User: The target is the CRISPR type III-B/RAMP module-associated protein Cmr5 from Paenibacillaceae.

Target sequence: MISSEKRYAQAAYSSMTDGFDPKDAAVFGTICHQFPSMVRLNGLRLTAIFYDAKASASDSSVRSKAYSRYCKYMEQALELQGVRLSEFVNSPACDSIRYRLLSRQALAASIWFKRYAEAILKVDAEAQEVDA

Starting antibody Fv, numbered sequentially along each chain: VH: EVQLQESGPSLVKPSQTLSLTCSVTGDITRRDYWSWIRKFPGNKLEYMGYIDFDGDTNYHPSLKSRISITRDTSKNQHYLQLSSVTTEDTATYYCANRNGTYWGEGTLVTVSA VL: DIVLTQSPATLSVTPGDSVSLSCRASQSVSGLLHWYQQKSHESPRLLIKYALELLSGIPSRFSGSGSGTDFTLSINSVETEDFGMYFCQQVSKWPLTFGGGTKLEIK

Modelled complex:
């Protein structure tokens, strides 16, 4: 069994290396920086709904693909195989205790995505967070 | 509305490869994962594995050496291949979406000499 | 692998009876448990998500309860159309697994 931090790091790394299209780097990196800022401002539930809505667009845009990829690997980091984060946080199975824990876990995992976006994709935070 | 339909041979000989196709129609989102599930005689269900929209797969550990799930996104089709079959692989095979809200009708595959 | 044990294996009832079907997990699944119905010659039909959430179009006589390792599907006043197999599924840990099923039969 691996530690939570190791699991978060592995998911974040894979999100930028396993079958990753380099053309998506700018958009995906921006999304990585956006997530923790949005969770702090609006909470996990609203952030998960927003990310899932963007990911579920029927077009083939770079943006919808990038959101889908973030959701996929965040769900892996949170050990939510077979469920969508947006569905779980809105379900009766996610009570206040579970939600608070999941919110802390999601923020912790998102820091690894941020770090790797900077280190691997060379995407800087300053321009994106100012506009959010 | 999403609709799924399995197709392929209903009889396969031992040691051969079982090959099935799942055809998907309707309003498909990028977030859906497409899975194969089988039901053995005696009503036991096994979640065999899935393929996501990015083409990444996850397989049941007991099948990992024999299973392949692939896709053709231009046709909205997903494919199951199960190699080296035995009579123990006789089952009704279903395709389904990630959260189990859409299932195909199922196709019985019998493995016998 | 998380093992789901369903009991009883078979439940014989008269229409109008109220019943409870049990699903017990070998370790906590944190409410990430679904219930399916499968009638003869049909595909599985999702009834309840996340232990508690009744899907749209499913009759209100169905309900789910439980958390952690012990889950129950309840049917108030069984109708003739309710006879068939019932399966639970955990979606907490890979591989995803199903219970062995409970057959709900007449009489």
């Amino acid at each position: 069994m691996i530690s939570s931090e190791k699991r978060y790091a592995q998911a974040a790394y894979s999100s930028m290396t396993d079958g990753f299209d380099p053309k998506d780097a700018a958009v995906f990196g921006t999304i990585c920086h956006q997530f923790p800022s949005m969770v702090r401002l609006n909470g996990l539930r609203l952030t998960a709904i927003f990310y899932d809505a963007k990911a579920s667009a029927s077009d083939s845009s770079v943006r919808s693909k990038a959101y889908s990829r973030y959701c996929k690997y965040m769900e892996q980091a949170l050990e939510l195989q077979g469920v969508r984060l947006s569905e779980f946080v809105n379900s009766p199975a996610c009570d206040s205790i579970r939600y608070r824990l999941l919110s802390r876990q999601a923020l912790a995992a998102s820091i690894w995505f941020k770090r790797y976006a900077e280190a691997i994709l060379k995407v800087d935070a300053e321009a994106q967070e100012v506009d959010a | 509305e999403v609709q799924l339909q399995e197709s392929g041979p209903s009889l396969v000989k031992p040691s051969q490869t079982l090959s099935l196709t799942c055809s998907v129609t309707g309003d498909i989102t990028r977030r859906d994962y497409w899975s194969w599930i089988r039901k053995f005689p005696g009503n036991k269900l096994e979640y065999m594995g899935y393929i996501d929209f990015d083409g990444d797969t996850n397989y049941h550990p007991s099948l990992k050496s024999r299973i392949s799930i692939t896709r053709d996104t231009s046709k909205n089709q997903h494919y199951l291949q199960l190699s080296s079959v035995t009579t123990e692989d006789t089952a009704t095979y279903y395709c389904a979406n990630r959260n189990g809200t859409y299932w195909g009708e199922g196709t019985l595959v019998t493995v016998s000499a | 692998d998380i093992v789901l044990t369903q009991s009883p294996a078979t439940l014989s009832v008269t229409p109008g009876d109220s019943v409870s079907l049990s699903c017990r997990a070998s370790q906590s699944v944190s409410g990430l448990l679904h219930w399916y119905q499968q009638k003869s010659h049909e595909s599985p039909r999702l009834l309840i998500k996340y232990a508690l959430e009744l899907l749209s179009g499913i009759p209100s006589r169905f309900s789910g309860s439980g958390s952690g390792t012990d889950f129950t599907l309840s049917i108030n006043s069984v109708e003739t159309e309710d006879f068939g197999m019932y399966f639970c599924q955990q979606v907490s840990k890979w591989p995803l697994t199903f219970g062995g099923g409970t057959k709900l039969e007449i009489k």

All structures and binding effects here are computational estimates, with no experimental test behind them.

What do VH Thr29Arg and Arg30Pro do in CDR-H1?

Reply: The pair is predicted to bind better and becomes the parent sequence. VH Thr29 only grazes the target, whereas arginine forms a salt bridge with target Asp52 and a hydrogen bond to Ser56. VH Pro30 rests on target Ser56, replacing a hydrogen bond to the Asp59 backbone. VH Arg31 gives up its bridges to target Asp52 and Glu75 and turns toward Ser64. Neither substitution can be credited alone.

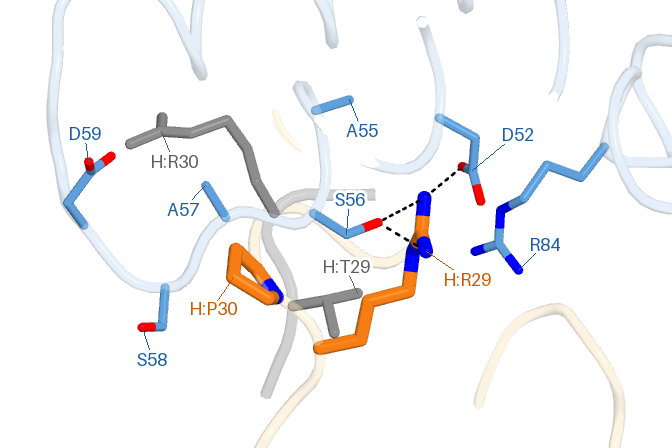
VH Thr29Arg and Arg30Pro near target Asp52, Ser56, Asp59 and Arg84, with old side chains gray, new ones orange and target residues blue. The close-ups each come from a single predicted structure, whose polar contacts are dashed; the text follows the consensus of the predictions, so the two can differ.

User: What about VH Phe53Ser in CDR-H2 with VL Tyr50Lys in CDR-L2?

Reply: This variant underperforms badly in silico, with no reliable binding mode. In the parent, VH Phe53 lies against target Ser68 and Lys72, while VL Tyr50 covers Val83, Ser91 and Pro92 and hydrogen-bonds to Glu87. Losing both aromatic surfaces plausibly removes too much packing.

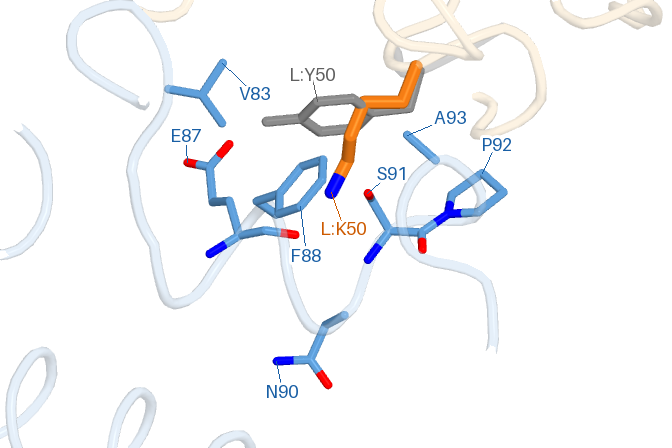
VL Tyr50Lys, laid onto the earlier design's pose, near target Val83, Glu87, Ser91 and Pro92.

User: And VL Leu32Phe, in CDR-L1?

Reply: It is predicted to be severely damaging. The leucine sits against target Phe88, and with phenylalanine the antibody has no dependable placement. This hydrophobic patch may suit a smaller, branched side chain better than a rigid ring.

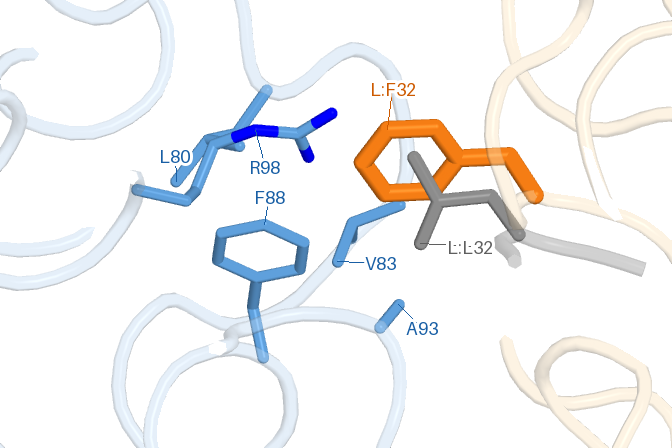
VL Leu32Phe near target Leu80, Val83 and Phe88.

User: How do VH Arg29Asn and Arg31Asn fare?

Reply: Together they are predicted to bind worse. VH Asn31 keeps the arginine's hydrogen bonds to target Ser68 and the Ala55 backbone, but the short, neutral VH Asn29 cannot maintain the Asp52 salt bridge and merely brushes Ser56. VH Asp32 also loses its bridge to target Arg84. Those lost charge pairs are a likely cost.

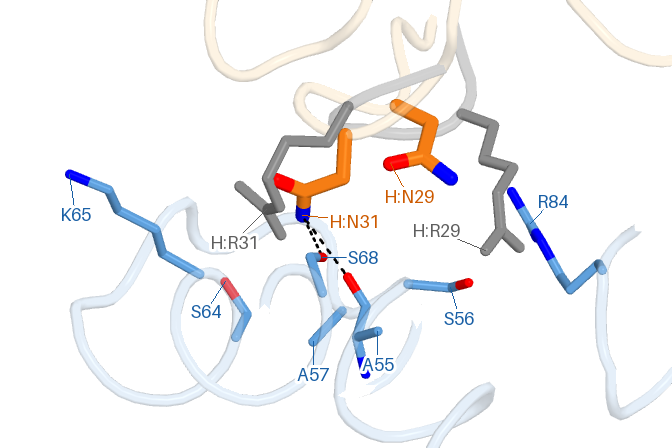
VH Arg29Asn and Arg31Asn near target Ala55, Ser56, Ser68 and Arg84.

User: What happens with VH Asp54Tyr, in CDR-H2, and VL Tyr50His?

Reply: They are predicted to be tolerated, with no real gain, so the parent stays. The antibody shifts, and VH position 54 trades salt bridges to target Arg69 and Lys72 for hydrogen bonds and packing around Ser64. VL His50 abandons the tyrosine's contacts for target Ala93, and VH Arg31 takes over target Asp52 from VH Arg29. The new contacts may offset the losses.

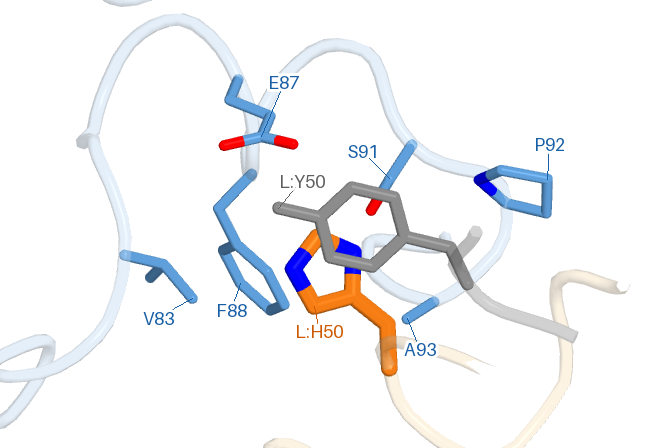
VL Tyr50His near target Glu87, Pro92 and Ala93.

User: And VH Tyr50Met in CDR-H2 with VL Ser30Tyr in CDR-L1?

Reply: The combination is predicted to destabilize the complex. VH position 50 loses a faint contact with target Gln81, and VL Tyr30 only skims target Phe88, Ala93 and Arg98, where serine skimmed Ala93. The cost may be indirect, since VH Arg31 loses hydrogen bonds to target Ser68 and the Ala55 backbone.

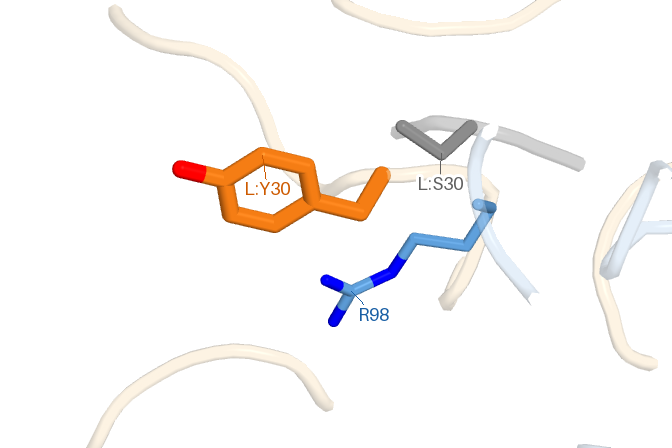
VL Ser30Tyr near target Arg98.

User: What does VH Phe53Tyr do by itself?

Reply: It is predicted to bind much worse. With just an added hydroxyl, the ring goes from packing against target Ser68 and Lys72 to hardly reaching them. CDR-H1 rearranges too, with VH Arg31 replacing VH Arg29 at target Asp52. The hydroxyl apparently prevents the ring from settling as phenylalanine does.

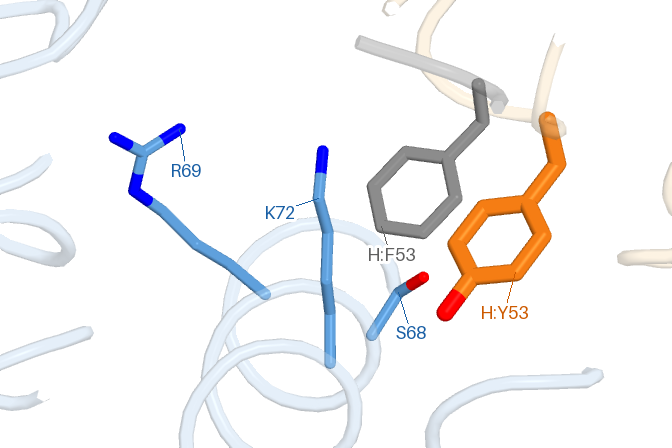
VH Phe53Tyr near target Ser68, Arg69 and Lys72.

User: How about VH Phe53Trp with VL Leu52Tyr, in CDR-L2?

Reply: The pair is predicted to be highly damaging and yields no credible arrangement of the complex. Larger rings replace the side chains lying on target Ser68 and Lys72, for VH, and Pro92, for VL. Crowding is possible at either site.

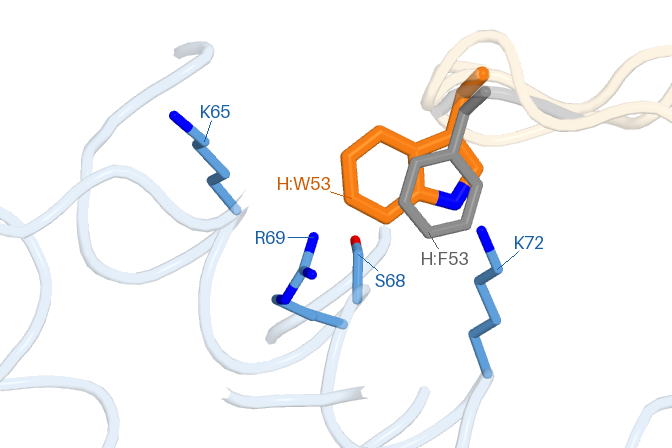
VH Phe53Trp near target Lys65, Ser68, Arg69 and Lys72.

User: What about VH Arg31Asn with VL Trp94Tyr, in CDR-L3?

Reply: This pair outperforms the parent in silico and replaces it. VL Trp94 has no lasting contact, but the smaller tyrosine packs against the target loop at Gln81 and Gly82. VH position 31 drops its hydrogen bonds around target Ser64 and Ser68 and bonds to Arg84 through its backbone. Unlike in the earlier Asn31 variant, VH Arg29 remains to pair with target Asp52. The new loop contact is an appealing explanation, though neither substitution is tested alone.

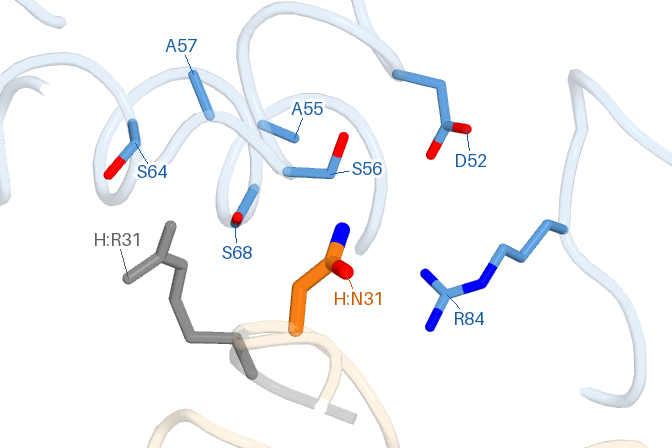
VH Arg31Asn near target Ala55, Ser64, Ser68 and Arg84.

User: Does VL Ser30Asp change anything?

Reply: It is predicted to be neutral and is not kept. Like serine, aspartate only brushes target Ala93. It also comes near target Arg98 but forms no salt bridge, so the charge seems to add little at this edge.

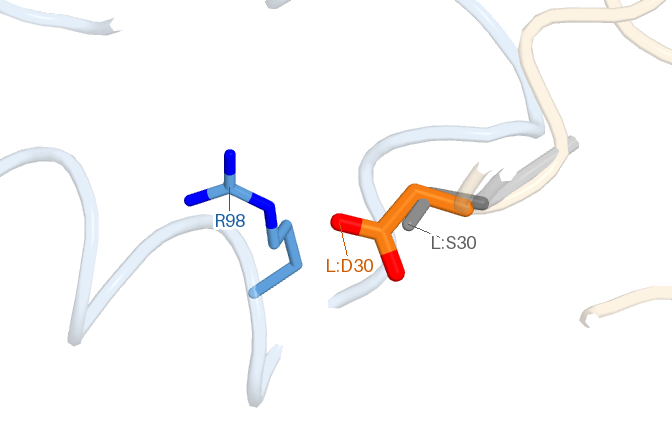
VL Ser30Asp near target Arg98.

User: And VH Asp32Arg with Tyr33Phe, both in CDR-H1?

Reply: They are predicted to destabilize the complex sharply. VH Asp32 pairs with target Arg84, and reversing its charge removes that bridge and leaves it without a partner. VH Phe33 loses the tyrosine's light contacts with target Lys72 and Gln81, and VH Arg29 lets go of target Asp52. Repulsion from target Arg84 is a reasonable suspect.

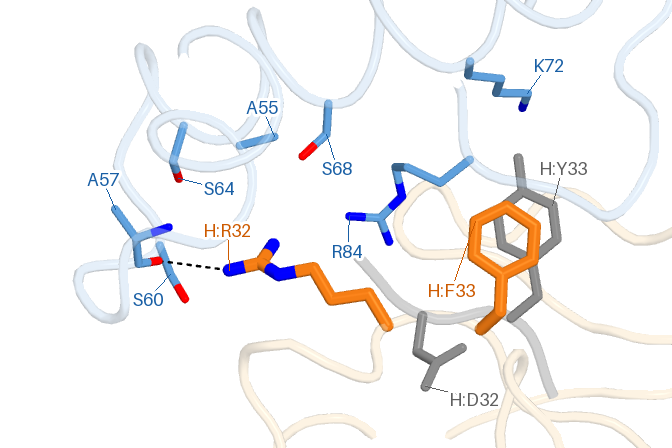
VH Asp32Arg and Tyr33Phe near target Ser68, Lys72 and Arg84.

User: What comes of VH Asn31Glu with VH Arg98Gln, in CDR-H3?

Reply: Binding is predicted to be far worse, and the modeled placement is unreliable. In the parent, VH Arg98 bridges to target Glu75 and hydrogen-bonds to the Gln81 and Val83 backbones, which the shorter glutamine may not reach. VH Glu31, replacing the residue whose backbone bonds to target Arg84, could also be responsible.

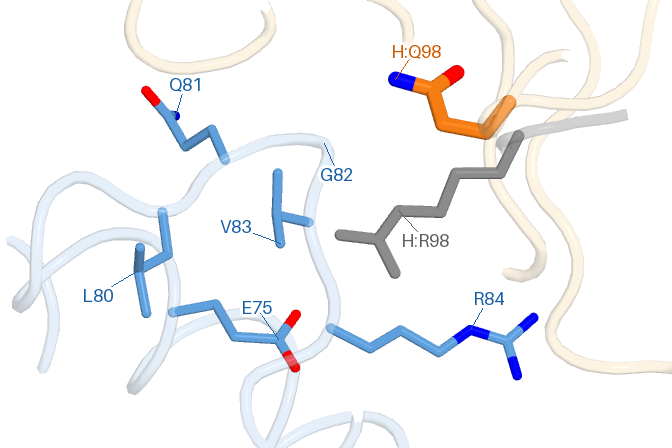
VH Arg98Gln near target Glu75, Gln81, Gly82 and Val83.

User: And VH Arg29Tyr with Asn31Arg?

Reply: That variant falls far short of the parent in silico. VH Tyr29 packs and hydrogen-bonds with target Ser56 and Arg84 but forfeits the Asp52 salt bridge. VH Arg31 leaves target Arg84 for Ser64 and Ser68. With neither residue pairing with target Asp52, the added hydrogen bonds seem a poor exchange.

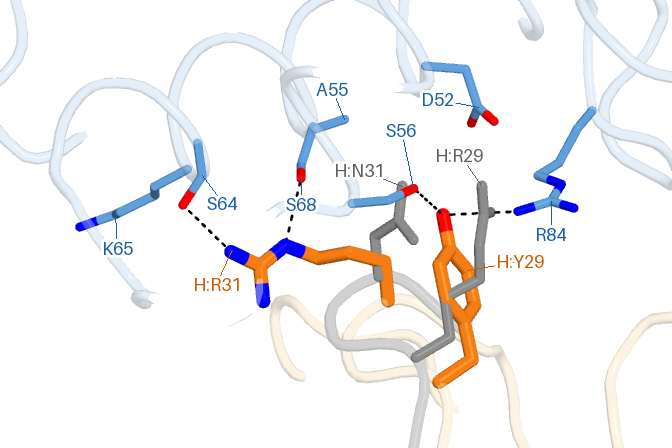
VH Arg29Tyr and Asn31Arg near target Asp52, Ser56, Ser64, Ser68 and Arg84.

User: What does VH Asp32Glu do?

Reply: It is predicted to be advantageous, giving a new parent sequence. Both acids bridge to target Arg84, but glutamate reaches farther. VH Arg98 now packs on target Gly82 and no longer lies near the like-charged Arg84, though it loses its bonds to Glu75 and the Val83 backbone. Better bridge geometry or reduced repulsion could explain the gain.

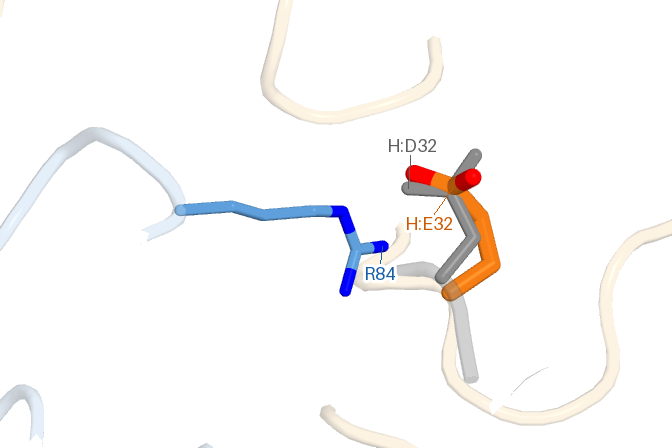
VH Asp32Glu near target Arg84.

User: How do VH Asp52Glu, in CDR-H2, and VL Tyr50His compare?

Reply: They underperform the parent in silico. VH Glu52 keeps the salt bridge to target Lys72 and adds packing, but neighboring VH Asp54 loses target Arg69. VL His50 retains target Ser91 while giving up Val83, Pro92 and the Glu87 hydrogen bond. Either loss could matter, as this histidine was tolerated in a shifted pose earlier.

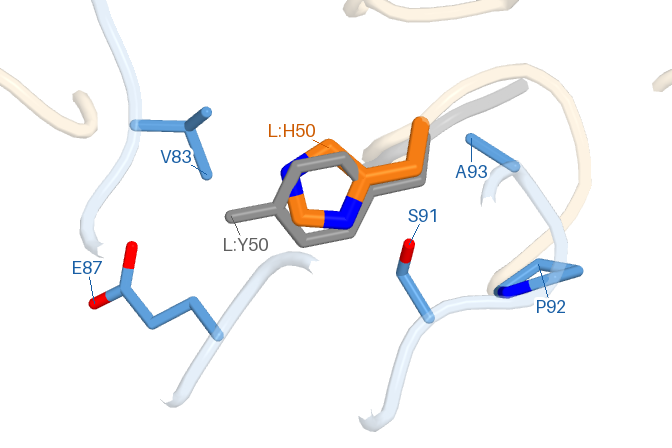
VL Tyr50His near target Val83, Glu87, Ser91 and Pro92.

User: What about VH Phe53Tyr and VL Leu32Phe together?

Reply: The pair is predicted to bind much worse, as each did alone. VH Tyr53 slides from target Lys72 toward Lys65, keeping Ser68. VL Phe32 adds target Leu80 to the leucine's Val83 and Phe88, but VL Tyr94 loses target Gln81 and Gly82, and VL Tyr50 loses Pro92. The extra bulk seems to displace neighboring contacts.

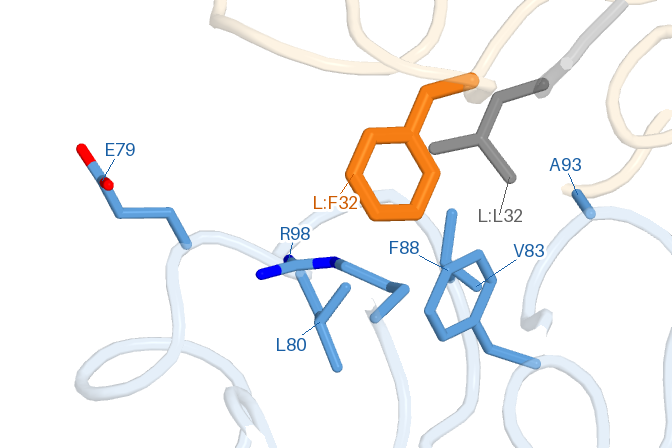
VL Leu32Phe near target Leu80, Val83 and Phe88.

User: And VL Lys93Ser, in CDR-L3?

Reply: Predicted binding is essentially unchanged, and the parent stays. The lysine only grazes target Gln81 and serine makes no stable contact, so this side chain probably contributes little.

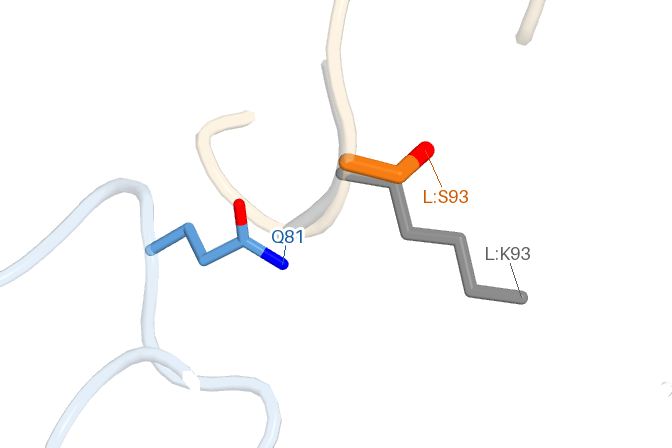
VL Lys93Ser near target Gln81.

User: Which design is best overall, and what does this target want?

Reply: The best carries VH Thr29Arg, Arg30Pro, Arg31Asn and Asp32Glu with VL Trp94Tyr. It is predicted to bind far better than the start, with a confidently modeled interface.

Final sequence: VH: EVQLQESGPSLVKPSQTLSLTCSVTGDIRPNEYWSWIRKFPGNKLEYMGYIDFDGDTNYHPSLKSRISITRDTSKNQHYLQLSSVTTEDTATYYCANRNGTYWGEGTLVTVSA VL: DIVLTQSPATLSVTPGDSVSLSCRASQSVSGLLHWYQQKSHESPRLLIKYALELLSGIPSRFSGSGSGTDFTLSINSVETEDFGMYFCQQVSKYPLTFGGGTKLEIK

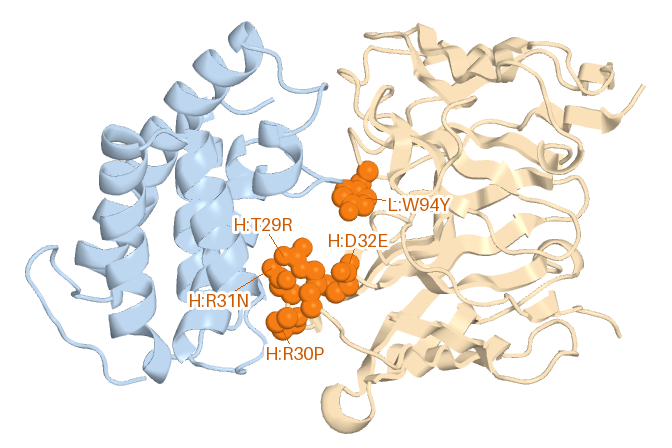
The whole final complex, with the target pale blue, the binder pale orange and side chains that differ from the start as orange spheres.

The predictions favor matched charges in CDR-H1: arginine at VH 29 for target Asp52, and an acid at VH 32, preferably glutamate, for target Arg84. Between them, VH Pro30 and Asn31 rest on target Ser56 and Ala55. In CDR-H2, they favor phenylalanine at VH 53 against target Ser68 and Lys72, with aspartates at VH 52, 54 and 56 pairing with target Lys72 and, for VH 54, Arg69.

Along the target loop at Gln81 and Gly82, the favored design uses backbone hydrogen bonds and packing from VH Arg98, VL Val91 and VL Tyr94. The patch at target Val83, Phe88 and Pro92 suits leucines at VL 32 and 52 and tyrosine at VL 50, which also hydrogen-bonds to target Glu87.

The clearest substitutions to avoid are VH Phe53Tyr and VL Leu32Phe, each predicted to be very damaging alone. Removing VH Arg29 or Arg98, or making VH 32 positive, also looks unfavorable, though only combinations show this. Peripheral substitutions such as VL Ser30Asp and Lys93Ser are predicted to offer little.